# Design review: a minibinder against an archaeal TusA family sulfurtransferase

The target is a sulfurtransferase TusA family protein from Archaea.

Target sequence: MTAHDETLDCKGLQCPMPVIKTKLKMDTMEAGKVLRMITSDPGSCKDIPAWAERVGHTLISTENTDEGFVFLLQRGD

Starting binder sequence: QKKKMSEEEKKRFKKMVDKAFAKIMKKTDSEEVKKKAEKMKKNVDKQLDDMEEEDFDVEDLAELVVFVFYNHVNQ

Folding the sequences together gives this model.
Amino acid sequence: MTAHDETLDCKGLQCPMPVIKTKLKMDTMEAGKVLRMITSDPGSCKDIPAWAERVGHTLISTENTDEGFVFLLQRGD
Amino acid sequence: QKKKMSEEEKKRFKKMVDKAFAKIMKKTDSEEVKKKAEKMKKNVDKQLDDMEEEDFDVEDLAELVVFVFYNHVNQ
Repeated sequence: MTAHDETLDCKGLQCPMPVIKTKLKMDTMEAGKVLRMITSDPGSCKDIPAWAERVGHTLISTENTDEGFVFLLQRGD
Repeated sequence: QKKKMSEEEKKRFKKMVDKAFAKIMKKTDSEEVKKKAEKMKKNVDKQLDDMEEEDFDVEDLAELVVFVFYNHVNQ
């Protein structure tokens, strides 16, 4: 697993809020920094990768855990 | 300073989302798509105060909501 620089807890939030909060959080991060985000909303699982690709962020990994769906996202330039 | 959306910002944001979603719903007879749109609008309305930022780009956020909706209905 890749180390991460920031975290964001979106458990309990419903689509589209996990994507919105992820976007807002990553806007504050330096390029190259890694965010670990977790969401419990299954609807967001397709949204995060699609959004990241559209705006030029890198999806490093996904993981399904008992607490939720975990995404590692690297901020693009 | 981080702040919640003002009532004026919320009103602008909701109006933009409502207008975009209404345009989408006019182009479809699918009740499934219409139900998804109304649910997403309701989710947004009840969760707006979960955001705190120094400044809100209301147009950019509304465009993101519309993108997410299209992603749900086209996937």

All structures and outcomes here are computed rather than measured, and real binding may differ.

## The N-terminus and the contacts around target C15 and L24

K2S registers a drop in predicted affinity against the starting design, which remains the current lead. Binder position 2 lies in a loop at the N-terminus, and neither lysine nor serine keeps a lasting contact with the target. The contacts do not explain the drop.

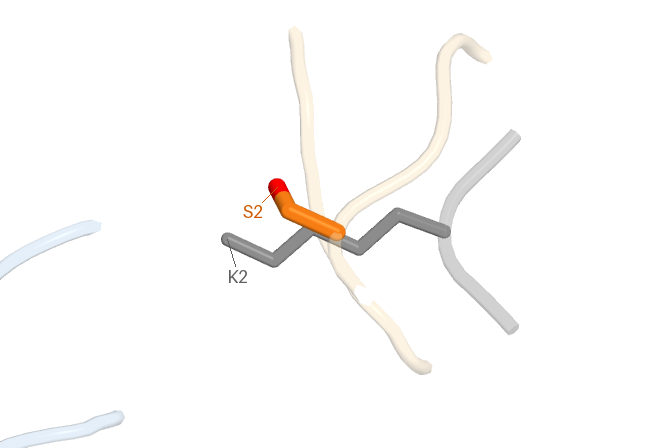
Binder mutation K2S, with the old side chain in gray and the new one in orange; target residues, blue in close-ups, are too distant to appear here. The close-ups each come from a single predicted structure, whose polar contacts are dashed; a bond that most other predictions lack is treated as absent in the text.

H72A is likely a setback for binding. On binder helix 3, H72 rests against target C15 and hydrogen bonds to target D47 and the backbone of target G43. Alanine only grazes C15 and makes neither bond. Farther away, binder M40 and V65 gain contacts while binder Q47 and M51 lose some. Removing the polar bonds and most of the side chain together plausibly accounts for the decline, and H72 stays.

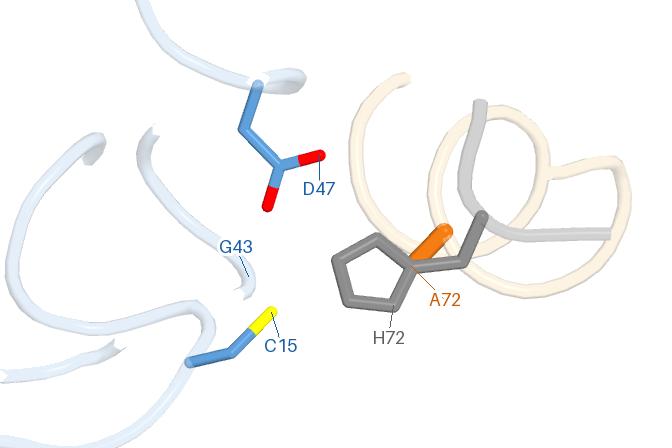
Binder mutation H72A beside target C15, G43 and D47.

The predicted affinity of M51Y/E53Q trails that of the current lead by a wide margin. Both positions lie in the binder loop between helices 2 and 3. M51 covers a hydrophobic patch formed by target M17, I20 and L24, whereas tyrosine reaches only M17. Glutamine at 53 touches target L24 as glutamate does, but lacks its charge. Poorer coverage of the patch or the missing charge could be responsible, and neither mutation is kept.

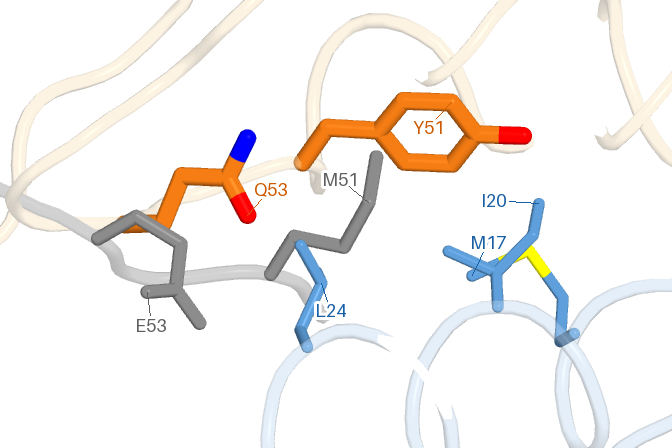
Binder mutations M51Y/E53Q with target M17, I20 and L24.

## Helix 3 against the target helices

L64T/N71I comes out roughly flat in predicted affinity. Binder L64 nestles among target V19, I20, K23 and W51, and the smaller threonine retains only K23. Farther along helix 3, isoleucine at 71 trades the asparagine's hydrogen bond to target D47 for packing against target K46 and A50. A gain at one site may offset a loss at the other, or both may matter little. The current lead is unchanged.

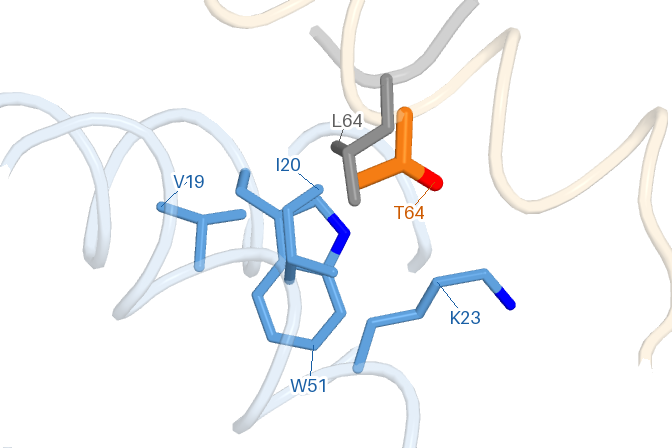
Binder mutation L64T with target V19, I20, K23 and W51.

L61R/F67Y is likely a major setback, and it is not carried forward. In the current lead, binder L61 lies against target L24, and binder F67 against target A50, W51 and R54. The variant cannot be placed reliably on the target, so there are no new contacts to compare. Both mutations bring polar groups to sites held by nonpolar side chains, which may be costly, but the pair does not show which matters more.

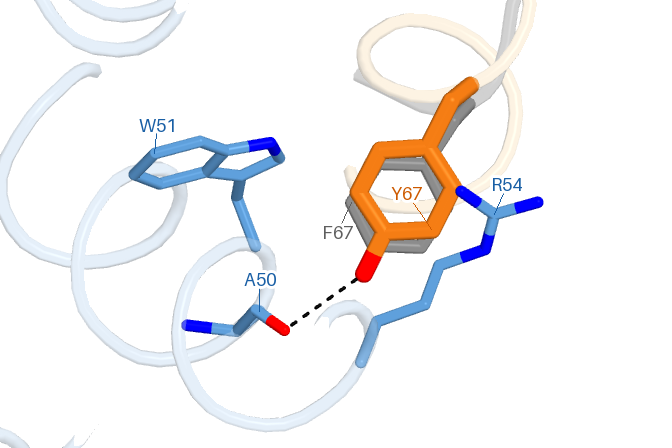
Binder mutation F67Y with target A50, W51 and R54.

## The target's C15 loop and the neighboring hydrophobic patch

The modelled affinity of M40I/H72L about equals that of the current lead. On binder helix 2, isoleucine at 40 keeps the methionine's contact with target P16 and adds target C15. Leucine at 72 gives up the histidine's contacts with target C15, G43 and D47. Among other shifts, a salt bridge forms between binder E53 and target K21 while the one between binder D60 and target K23 disappears. The bonds at 72 can evidently be lost without a clear penalty in this setting, perhaps because the gains compensate. Neither mutation is adopted.

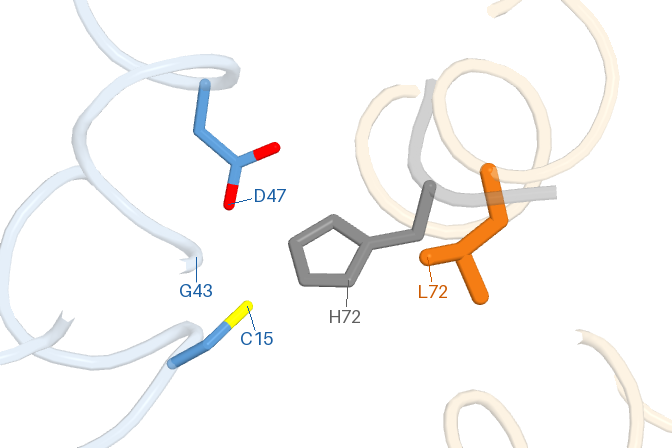
Binder mutation H72L with target C15, G43 and D47.

M51F/H72K registers a rise in predicted affinity and becomes the current lead. Binder F51 spans target M17, I20 and L24 as methionine did, now with a rigid, nonpolar ring. Binder K72 preserves the contact with target C15 and the hydrogen bond to the target G43 backbone, and it meets target D47 in a salt bridge.

Elsewhere, binder M40 reaches target C15, binder E53 pairs with target K21, and binder F56 settles against target L24. Binder D60 loses its salt bridge and binder N71 its hydrogen bond. An aromatic ring on a greasy patch and a positive charge beside an aspartate both make chemical sense, but the credit cannot be divided between the two mutations.

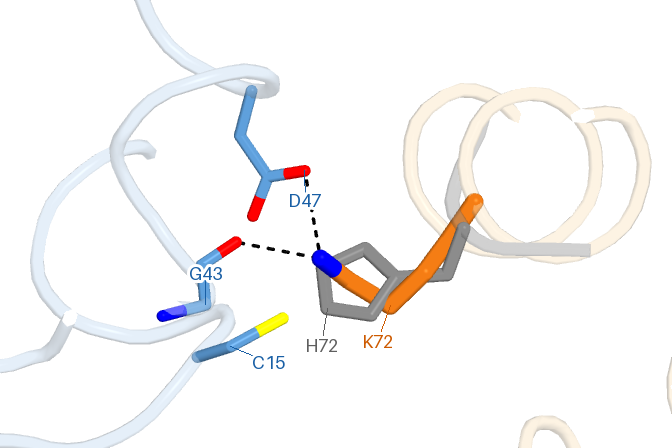
Binder mutation H72K with target C15, G43 and D47.

## Helices 2 and 3 and an outlying loop

K46R/L61Y is expected to be a large step backward. On binder helix 2, arginine at 46 hydrogen bonds to target Q14 just as lysine does. In the current lead, binder L61 touches target I20, K23 and L24, but tyrosine holds only L24. Binder F51 also loses target I20, binder F56 loses target L24, and binder M40 loses target C15. This suggests that the bulky ring disturbs the surrounding packing, although a cost from K46R cannot be excluded. Both mutations are dropped.

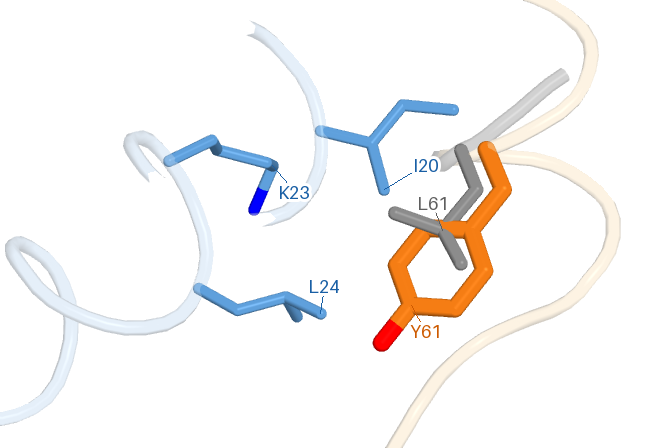
Binder mutation L61Y with target I20, K23 and L24.

The computed affinity of L64R/F67V falls far short of the current lead's. Arginine at binder position 64 still touches target I20 and K23, but it loses target V19 and W51 and brings its positive charge close to target R54. Valine at 67 merely brushes R54, where phenylalanine covers target A50, W51 and R54. Charge repulsion and lost hydrophobic packing probably outweigh the polar contacts gained elsewhere, which include a restored salt bridge from binder D60 to target K23. The binder keeps L64 and F67.

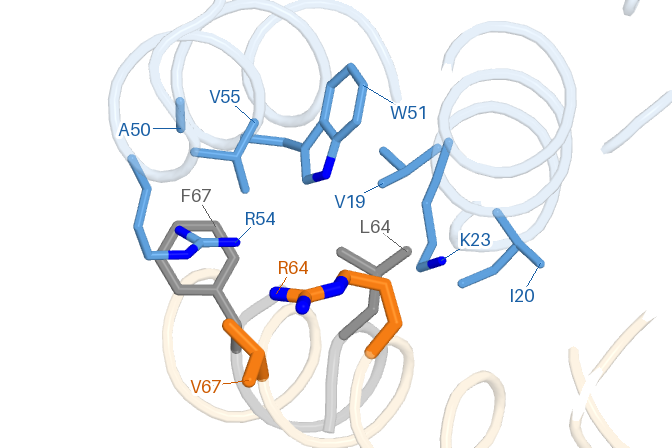
Binder mutations L64R/F67V among target V19, I20, K23, A50, W51, R54 and V55.

D29K leaves predicted affinity essentially flat and is not retained. Position 29 sits in a binder loop where neither aspartate nor lysine engages the target consistently. A contact between binder Q75 and target K46 is lost with no evident cost. The charge reversal seems to be tolerated because it lies outside the interface.

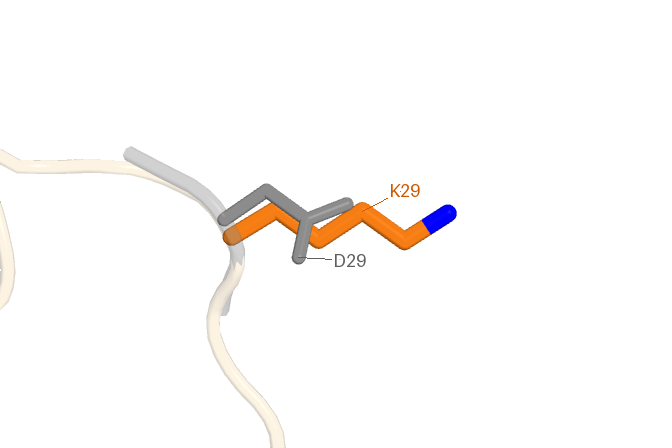
Binder mutation D29K, with no target residue near enough to be drawn.

Q47R is likely a setback. On helix 2, binder Q47 hydrogen bonds to the backbone of target Q14 and lies against target Q14 and M17. Arginine still makes a hydrogen bond to Q14, but the backbone bond and the packing are gone. Binder N43 and K46 also lose contacts with Q14, and binder F51 loses target L24. The longer, charged side chain appears to fit this target loop less closely, so glutamine stays.

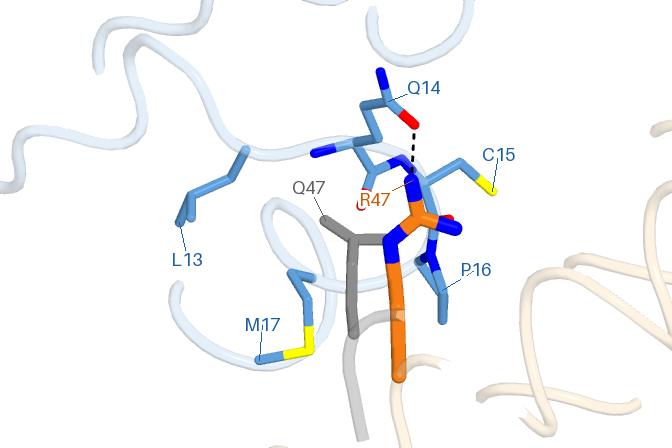
Binder mutation Q47R with target L13, Q14, C15, P16 and M17.

The predicted affinity of L61I roughly matches that of the current lead. Isoleucine keeps the leucine's contacts with target I20 and L24 and gives up target K23. Binder F51 and F56 lose their hold on L24, and binder N43 loses its hydrogen bond to the target C15 backbone, with little net effect. An aliphatic side chain of the same size seems to meet the main need at position 61. The current lead retains leucine.

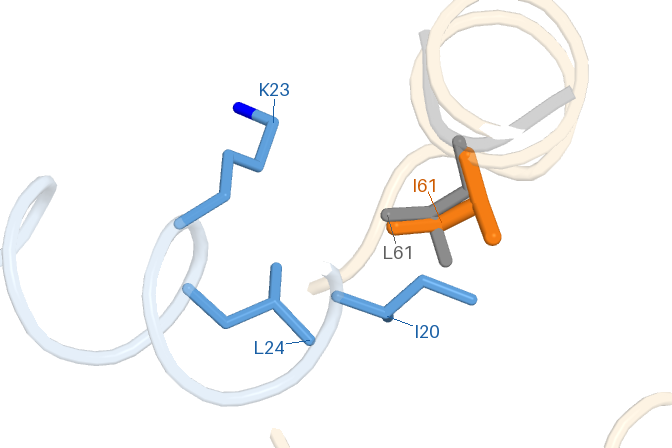
Binder mutation L61I with target I20, K23 and L24.

L48F/L61K is expected to weaken binding severely, and it is set aside. L48, on binder helix 2, has no persistent contact with the target, while binder L61 sits against target I20, K23 and L24. No dependable bound arrangement emerges for the variant. Lysine would put a charge on a largely hydrophobic site, and phenylalanine might disturb the binder's own packing, but this variant alone cannot separate the two effects.

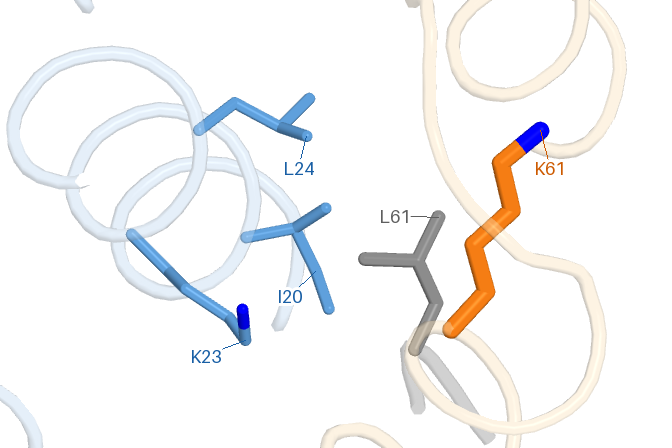
Binder mutation L61K with target I20, K23 and L24.

## The target surface from P16 to D27

M40F is likely a wash. Phenylalanine on binder helix 2 touches target C15 and P16, as methionine does in the current lead. Binder N43 loses its contacts with target Q14 and C15, and binder Q75 loses target K46. Position 40 appears to accept nonpolar side chains of different shapes without rewarding the extra bulk, and methionine stays.

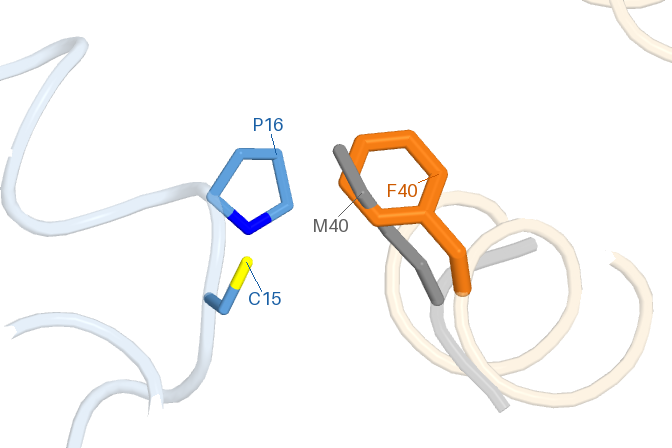
Binder mutation M40F with target C15 and P16.

The predicted affinity conferred by D60E exceeds that of the current lead. On binder helix 3, D60 has no stable target contact in the M51F/H72K background. Glutamate, longer by one methylene group, forms a salt bridge with target K23. It also comes near the like-charged target D27, and binder M40 and Q75 lose contact with target C15 and K46, respectively. The extra reach to K23 plausibly outweighs these costs. D60E joins M51F/H72K in the new current lead.

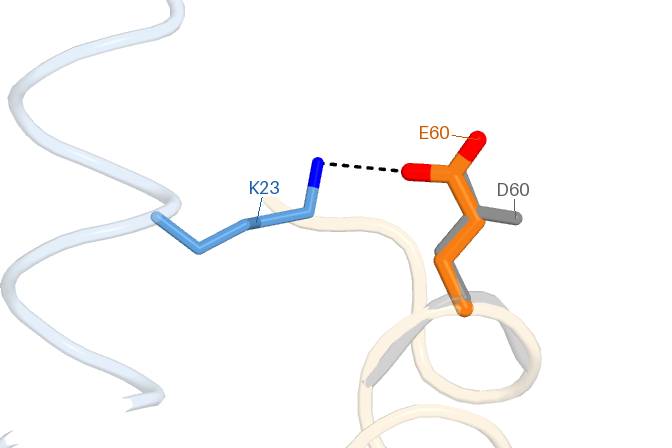
Binder mutation D60E with target K23.

V65I sends predicted affinity down. On helix 3, binder V65 touches both target P16 and I20, whereas isoleucine touches only I20. Binder D50 gains target L13 and binder V68 gains target P16, but binder N43 and K46 lose their hydrogen bonds to the target loop at Q14 and C15. The larger side chain may shift the binder enough to loosen those bonds on helix 2. Valine is kept.

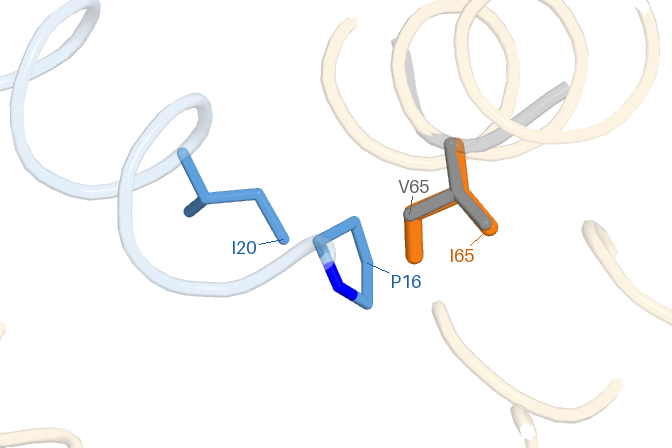
Binder mutation V65I with target P16 and I20.

L61K is likely a severe setback and is not adopted. In the current lead, binder L61 rests on target I20 and L24, and with lysine there the binder has no reliable placement on the target. Because the mutation stands alone here, it shows that L61K can cause a large predicted loss without L48F. A reasonable inference is that a positive charge is poorly accommodated on this hydrophobic surface next to target K23.

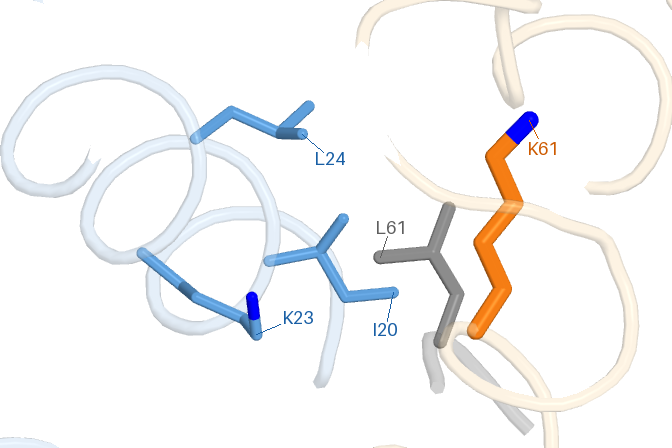
Binder mutation L61K beside target I20, K23 and L24.

## The interface as a whole

The best design overall is M51F/D60E/H72K. It is predicted to bind better than the starting design, and its interface is modelled with confidence.

Final binder sequence: QKKKMSEEEKKRFKKMVDKAFAKIMKKTDSEEVKKKAEKMKKNVDKQLDDFEEEDFDVEELAELVVFVFYNKVNQ

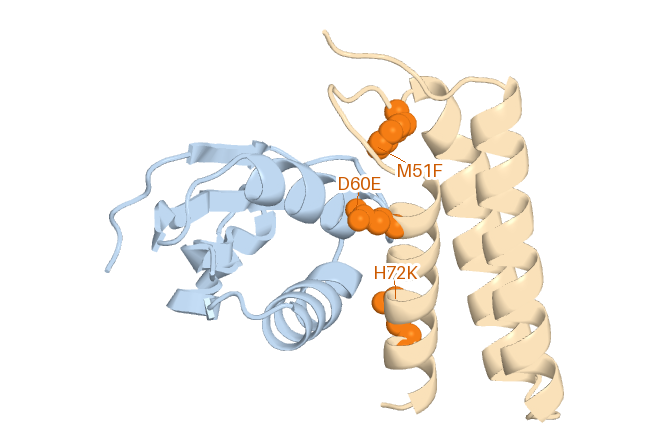
The whole final complex, with the target in pale blue, the binder in pale orange and the side chains changed by M51F/D60E/H72K as orange spheres.

The predictions favor a closely fitted hydrophobic center over target P16, M17, V19, I20 and L24. Binder position 61 has the clearest requirement: leucine or isoleucine serves, lysine fares far worse, and so do the paired variants containing arginine or tyrosine. Valine is preferred to isoleucine at binder position 65, while position 40 tolerates the nonpolar alternatives tried. Binder F51 covers target M17, I20 and L24, and binder L64 and F67 extend the packing to target W51. The evidence at these three positions comes only from paired mutations, and threonine at 64 is tolerated alongside N71I.

Around that center, the predictions favor polar side chains of suitable length and charge. Binder N43, K46 and Q47 hydrogen bond to the target loop at Q14 and C15, with glutamine preferred to arginine at 47. Binder E53, E60 and K72 form salt bridges with target K21, K23 and D47, respectively, though only the benefit of E60 is shown in isolation. The changes to avoid, by these predictions, are positive charge in the hydrophobic center or near target R54, added bulk at binder positions 61 and 65, and trimming position 72 to alanine.